The target is the HTH-type transcriptional regulator MgrA.

Target sequence: MDWRFSELLKEYQINSRDYGILLAISNKEELTQINVGDLLKIDRTTIGQLIDCLEMKGLIFRKRNPQDRRQNIVLLTDSGRELVETMWLKMLGVEKEVLNDLSGIQEKVILDIAQFIKEKNNG

Starting minibinder sequence: MSDDEEIRALARWLLIHMRGHHPEFVAFVLAGGASDAEKRAMIDELDRPLTTAYDGFLANLEYRRKHQ

Computed backbone of the complex, before any changes:
Amino acid sequence: MDWRFSELLKEYQINSRDYGILLAISNKEELTQINVGDLLKIDRTTIGQLIDCLEMKGLIFRKRNPQDRRQNIVLLTDSGRELVETMWLKMLGVEKEVLNDLSGIQEKVILDIAQFIKEKNNG
Amino acid sequence: MSDDEEIRALARWLLIHMRGHHPEFVAFVLAGGASDAEKRAMIDELDRPLTTAYDGFLANLEYRRKHQ
Repeated sequence: MDWRFSELLKEYQINSRDYGILLAISNKEELTQINVGDLLKIDRTTIGQLIDCLEMKGLIFRKRNPQDRRQNIVLLTDSGRELVETMWLKMLGVEKEVLNDLSGIQEKVILDIAQFIKEKNNG
Repeated sequence: MSDDEEIRALARWLLIHMRGHHPEFVAFVLAGGASDAEKRAMIDELDRPLTTAYDGFLANLEYRRKHQ
């Protein structure tokens, strides 16, 4: 029953990995393409293809890095910023509802998984 | 944000973000009643996509702080 977020992403013709890329760019100043790949654990070839696609969609652009001309900085366009904010607002609605559809037994499973993942990644 | 609220937010995030490429994760949750060993085995099997989702969650939390 979580397929609602995937439906929202289809409206903008992006997937959740694309959205993660846009979010990462919106949260950090002056990320390079390589920085985005490292942050999201995406290899160099794949991140390059994903960035190219998002640029063709008018959601990001590349800018020369004045500190290192060999590495471009990736930034959101105005359209990219609007998309991130719109999806953020819709996500708040979906986020509040998704756990309400679960029974207590189902909710316990996902809460325990979340706790285990946090512990695994935070030490 | 309290630890309980953060865990609930992460739980919602995982359900939302794993469905597209790993519907078996959502199916596992919906089946209910999994043991701790079974939950840890699922986490190990889907280690890379779950880690990627968690990194996205952390980015989302930072975005929320900037806009609240």

All structures and outcomes described here are computed predictions, not experimental measurements.

## Candidate 1: A9R

Against the starting design, the first incumbent, A9R is predicted to leave binding about the same. Neither alanine nor arginine makes steady contact with the target from this position in helix 1, so the added charge has no lasting partner. A9 stays.

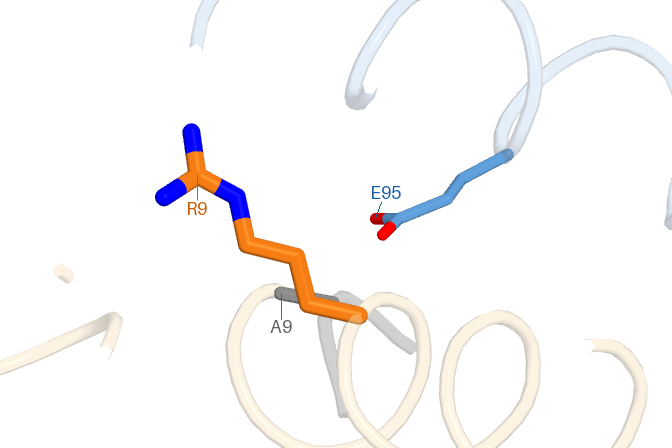
A9R near target E95, with the old side chain gray, the new one orange and target residues blue. Dashes in these pictures mark polar contacts in a single prediction; the description keeps to bonds found in a majority of the models.

## Candidate 2: I7T

If the binder takes on I7T, its engagement with the target will likely be enhanced. In helix 1, isoleucine lies against target A114, Q115 and K118. Threonine still rests on Q115 and forms hydrogen bonds to Q115 and K118, while binder D3, E6 and L10 gain contacts with that lysine. A side chain bearing a polar group seems to suit these polar neighbours better than a pure hydrocarbon. This candidate becomes the incumbent.

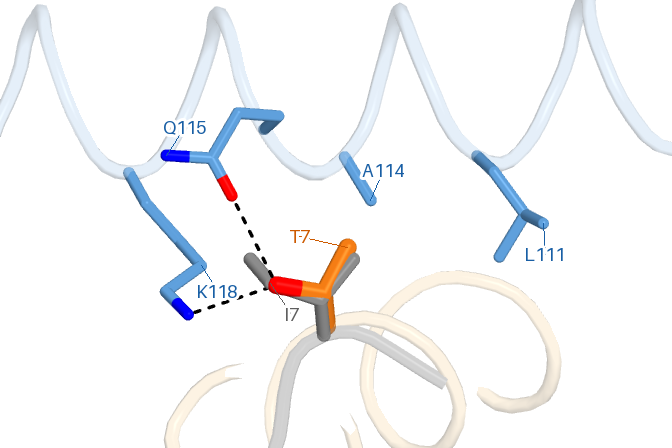
I7T beside target L111, A114, Q115 and K118.

## Candidate 3: L14E

For L14E, the prediction is far worse binding. The helix 1 leucine sits against a hydrophobic patch around target I110, and the glutamate variant cannot be placed on the target with confidence. The probable cause is the cost of stripping water from a carboxylate among nonpolar side chains. L14 is retained.

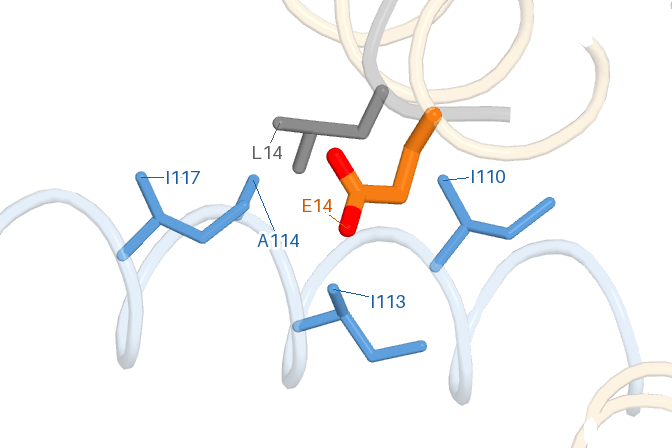
L14E with target I110, I113, A114 and I117.

## Candidate 4: H21D

The mutation H21D is computed to be neutral for binding. Histidine, in the loop after helix 1, has no persistent target partner, and aspartate only grazes target N15. Binder W13 and A34 gain contacts with target Y19 and V109, respectively, without evident benefit. The incumbent stands.

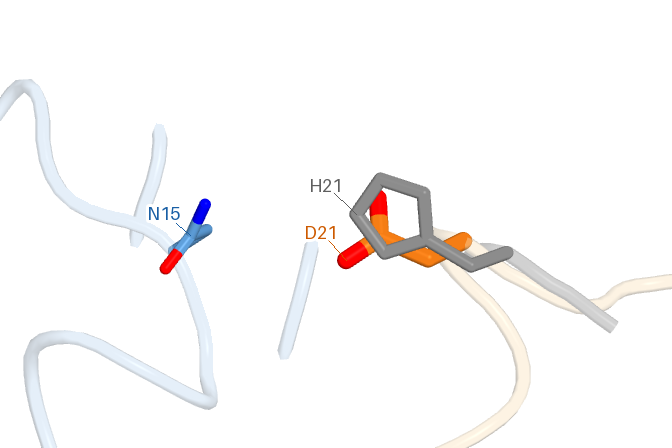
H21D next to target N15.

## Candidate 5: D55G

Against the incumbent, D55G is predicted to give a far better binder. The helix 3 aspartate forms a salt bridge with target K41, whereas glycine merely brushes target L39 and L40. Elsewhere, binder W13, H21 and A34 pick up target Y19, N15 and V109, respectively.

An exposed salt bridge is often worth little, since water already solvates both charges well. Removing the side chain may let the helix settle more comfortably against the target, outweighing the lost pair. D55G joins I7T in the incumbent.

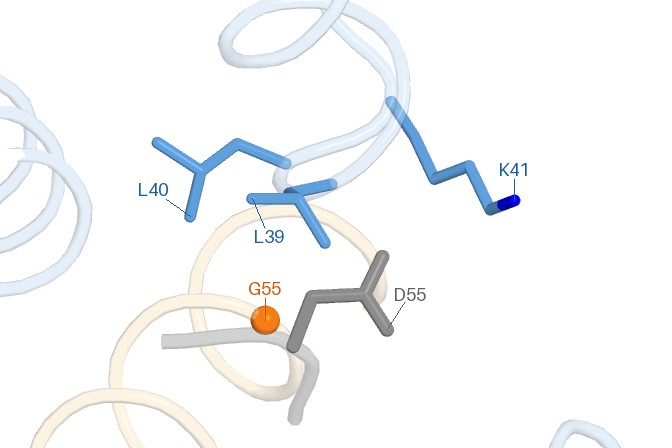
D55G beside target L39, L40 and K41.

## Candidate 6: K39R

With K39R, engagement will likely be preserved. The helix 3 lysine lies along target V109, D112, I113 and F116, pairing with D112 while close to the like charge of target K108. Arginine has the same charge partners, but its packing narrows to V109. That loss appears tolerable, and K39 stays.

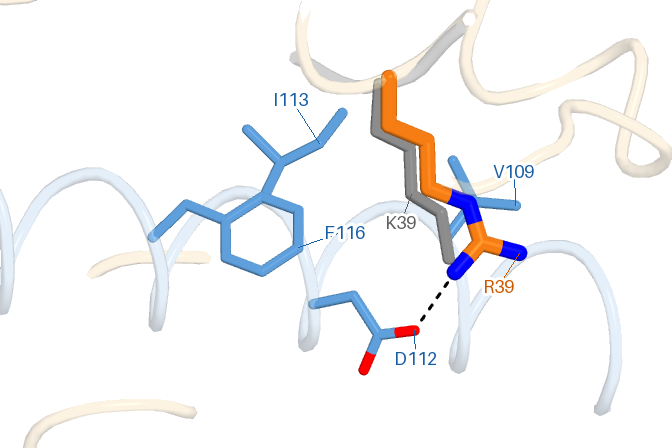
K39R with target V109, D112, I113 and F116.

## Candidate 7: F25Y

The forecast for F25Y is, in a word, worse. Phenylalanine in helix 2 touches target I110 and I113, while tyrosine keeps only I113. Binder L14 also loses target I110, and binder L15 exchanges target V98 for L102. The added hydroxyl plausibly fits poorly in this nonpolar cluster and shifts its neighbours. F25 is kept.

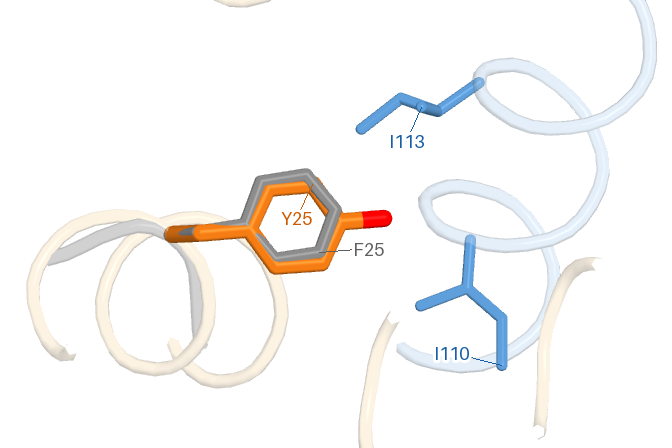
F25Y against target I110 and I113.

## Candidate 8: I43V

For I43V, the computed verdict is neutral. Shortening this helix 3 side chain preserves contact with target I113 and I117 but gives up F116. Binder L14 gains target I117, and binder L15 and V26 reach target W3, which may compensate. The incumbent is unchanged.

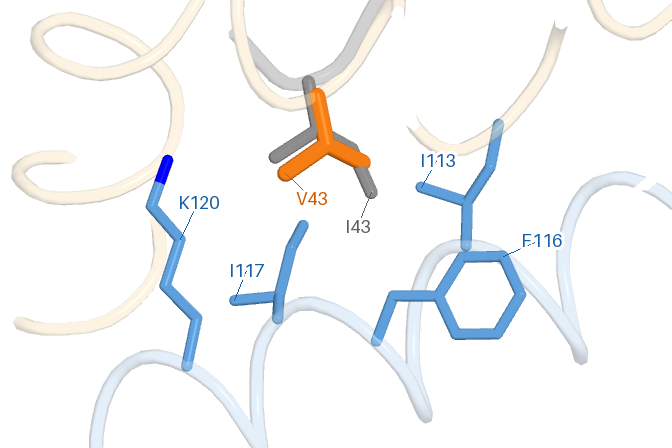
I43V among target I113, F116, I117 and K120.

## Candidate 9: G55L

Compared with the incumbent, G55L is predicted to make a poorer binder. Leucine presses against target L40 and K41, where glycine hardly meets the surface, but binder A59 loses target A24 and binder R8 loses target L99. Since both aspartate and leucine fare worse than glycine, the likely problem is bulk that holds helix 3 away from its best position. G55 remains.

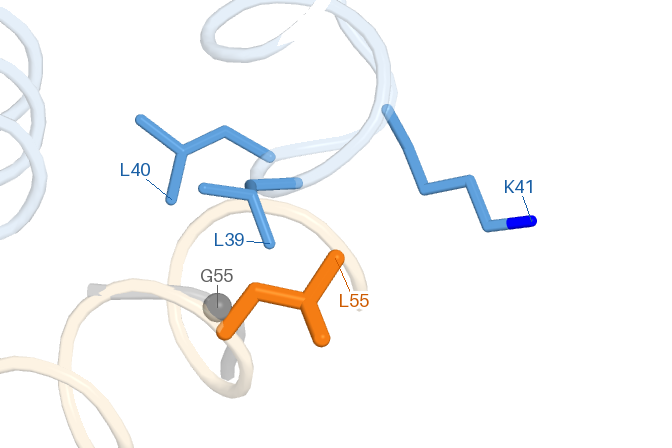
G55L beside target L39, L40 and K41.

## Candidate 10: K39L

If the binder adopts K39L, its hold on the target is expected to stay much the same. Leucine still covers target D112, I113 and F116, though not V109. It gives up both the salt bridge to D112 and the repulsion from target K108, and these changes may roughly cancel. The mutation is not carried forward.

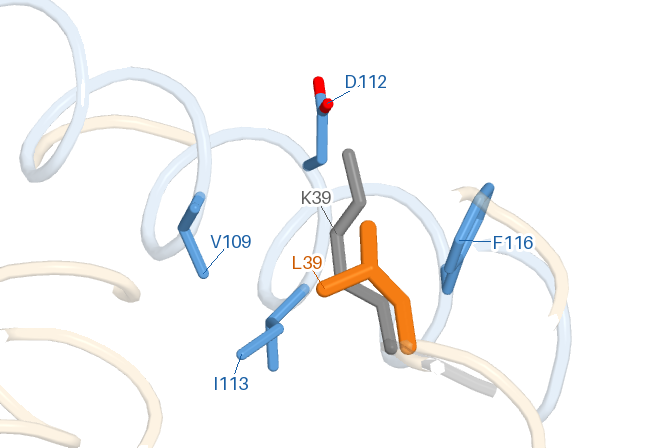
K39L with target V109, D112, I113 and F116.

## Candidate 11: N60S

In a word, the prediction for N60S is better. Asparagine, late in helix 3, only skims target L23 and W88, whereas serine sits against the W88 ring. Binder W13 moves from target Y19 to L23, and binder L15 and V26 gain target W3, although binder R8 and I16 lose some packing. The shorter side chain may allow a closer fit at the tryptophan. N60S enters the incumbent alongside I7T and D55G.

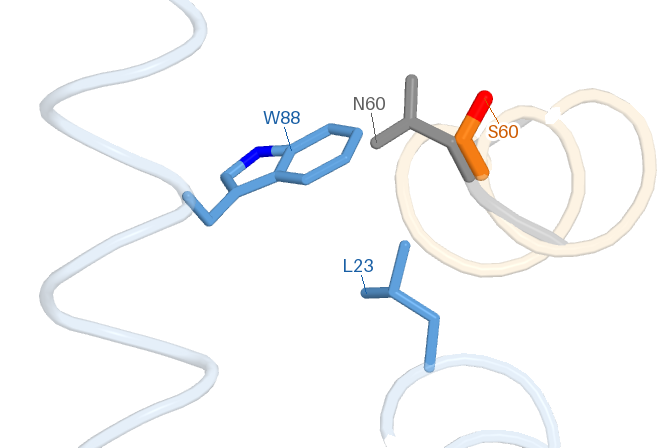
N60S near target L23 and W88.

## Candidate 12: H17I

The H17I variant is modelled as neutral for binding. At the end of helix 1, both residues lie against target F5 and S16, and isoleucine hydrogen bonds to S16 through the backbone. The imidazole ring therefore seems dispensable, but with nothing gained overall, H17 stays.

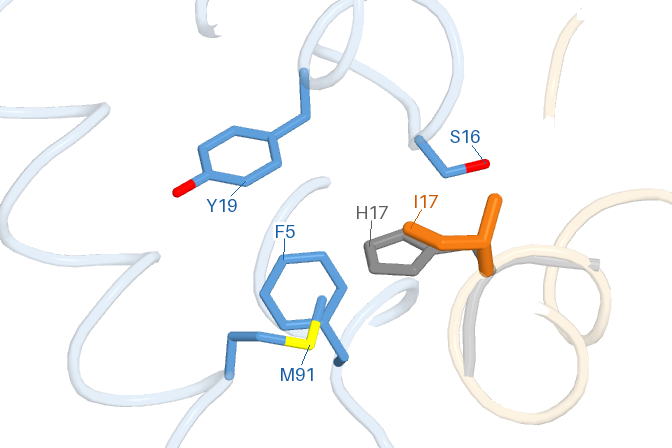
H17I with target F5, S16, Y19 and M91.

## Candidate 13: R12K

Against the incumbent, R12K is predicted to leave binding essentially unchanged. Either side chain stretches from helix 1 across target E95, V98 and L99, but lysine lacks arginine's salt bridge to E95. This suggests that packing by the long aliphatic stem matters more than the ion pair. R12 is retained.

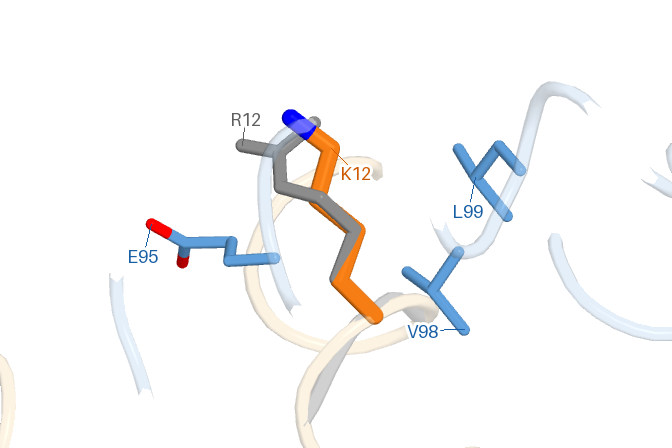
R12K across target E95, V98 and L99.

## Candidate 14: I16W

With I16W, engagement will likely be impaired. The helix 1 isoleucine nestles among target F5, V94, E95 and V98. Tryptophan instead meets target S16, Y19 and M91, and neighbouring binder H17 loses target F5. The indole is probably too large for the original site, and its new contacts do not appear to repay leaving it. I16 stays.

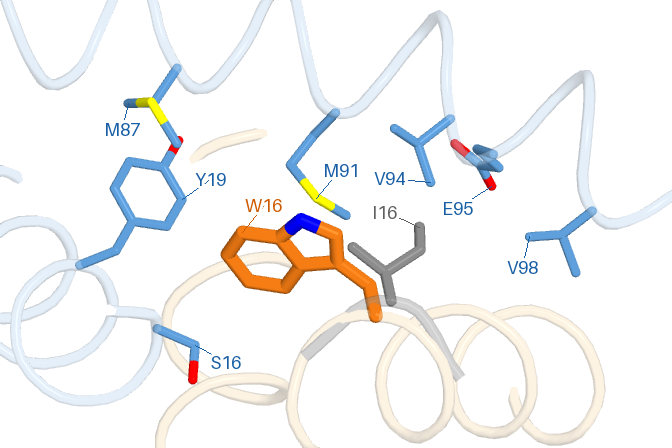
I16W with target S16, Y19, M87, M91, V94, E95 and V98.

## Candidate 15: R40K

The predicted effect of R40K is best summed up as neutral. Arginine and lysine both lean from helix 3 onto target F116. Each offers the aromatic ring a long chain with a positive tip, which may explain their equivalence. The incumbent holds.

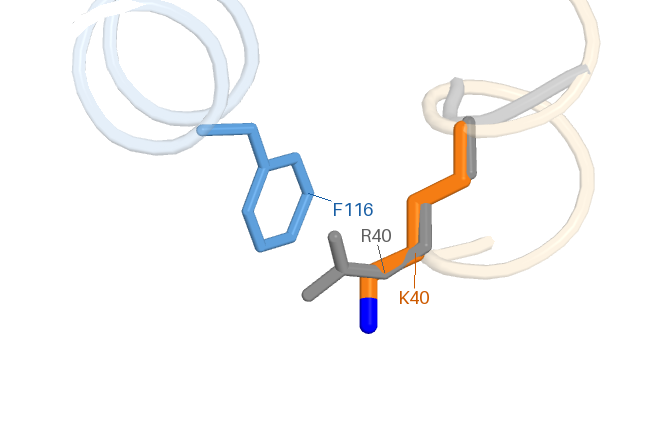
R40K against target F116.

## Candidate 16: R8E

For the charge reversal R8E, the computed verdict is neutral. Glutamate in helix 1 loses arginine's salt bridge with target E107 but stays in contact with target L111. This ion pair, too, seems to contribute little. R8 is kept.

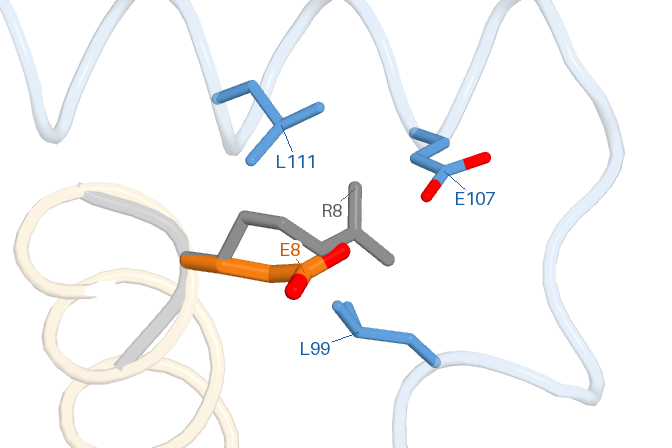
R8E near target L99, E107 and L111.

## Candidate 17: T7N

Relative to the incumbent, T7N is predicted to yield an equivalent binder. Threonine now packs against target L111, A114 and Q115 as well as hydrogen bonding to Q115 and K118. Asparagine loses the packing but keeps the hydrogen bonds, consistent with a site that welcomes polar groups. T7 remains.

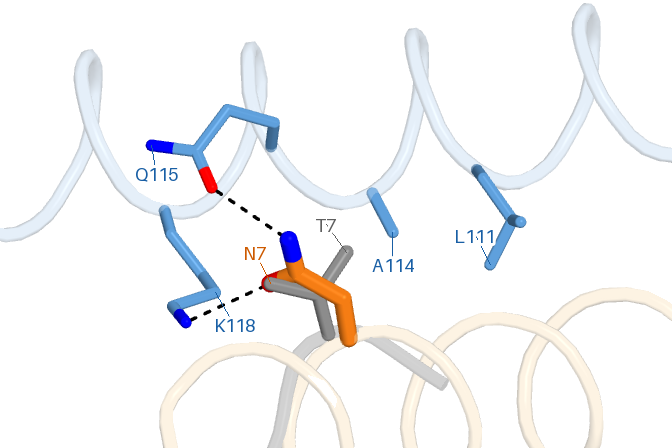
T7N beside target L111, A114, Q115 and K118.

## Candidate 18: E6K

If the binder takes on E6K, its engagement will likely be maintained. The salt bridge from this helix 1 position to target K118 disappears, yet lysine still lies alongside K118 and hydrogen bonds to the backbone of target G123. The flexible chain may thus find a substitute partner at the target's C-terminus. E6 stays.

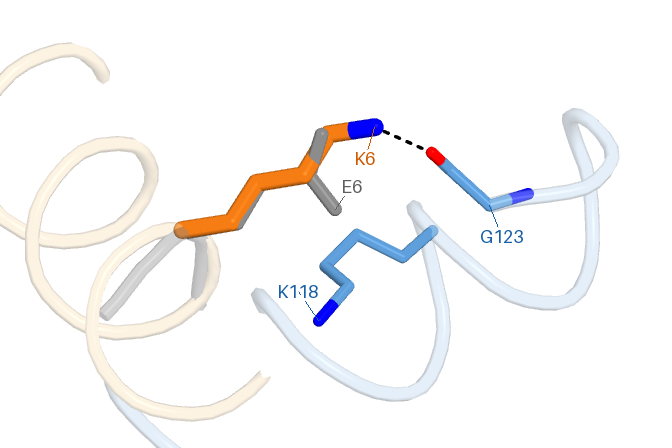
E6K with target K118 and G123.

## Candidate 19: T7Y

The forecast for T7Y comes down to one word: neutral. Tyrosine rests on target Q115 and K118 without threonine's hydrogen bonds, so those bonds are apparently not essential. Ring packing may stand in for them, though the contacts do not fully explain why tyrosine matches threonine when isoleucine does not. T7 is retained.

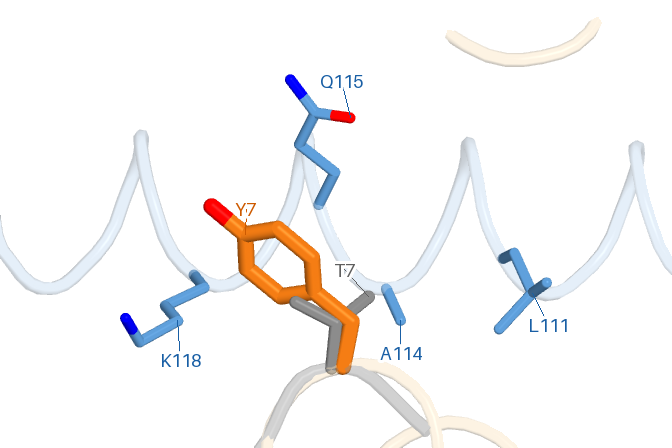
T7Y beside target L111, A114, Q115 and K118.

## What MgrA wants from a binder

The best design in the series carries I7T+D55G+N60S. It is predicted to bind far better than the start, and its interface is modelled with confidence.

Final sequence: MSDDEETRALARWLLIHMRGHHPEFVAFVLAGGASDAEKRAMIDELDRPLTTAYGGFLASLEYRRKHQ

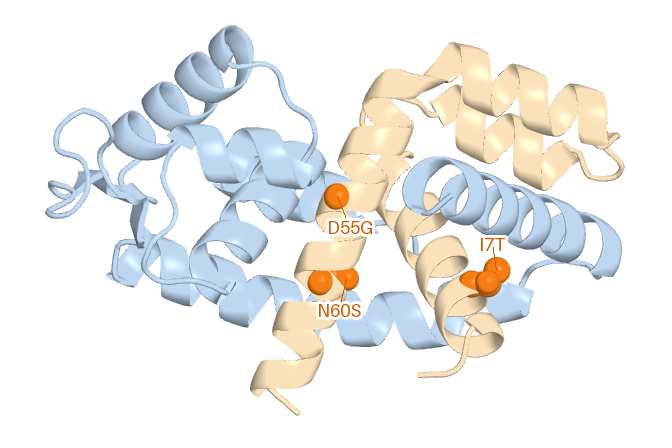
The final complex, with the target pale blue, the binder pale orange and the side chains that differ from the start as orange spheres.

The predictions favor a closely fitted hydrophobic core. Binder L14 and F25 meet the target helix around I110 and I113, supported by binder L10, L15, F28, V29 and I43, of which the last can shrink to valine. Binder I16 supplies a medium-sized aliphatic side chain to target F5, V94 and V98.

Along binder helix 3, they favor small residues: glycine at 55, facing target L39 and L40, and serine at 60, against target W88. At binder position 7, near target Q115 and K118, threonine is preferred to isoleucine, and asparagine or tyrosine serves about as well as threonine.

Binder positions 6, 8, 12 and 39 can each lose a salt bridge with little predicted effect, and positions 9, 17, 21 and 40 accept the substitutions tried. The changes the predictions disfavor are a negative charge at 14, a ring hydroxyl at 25, a bulky aromatic at 16, and a side chain as large as aspartate or leucine at 55.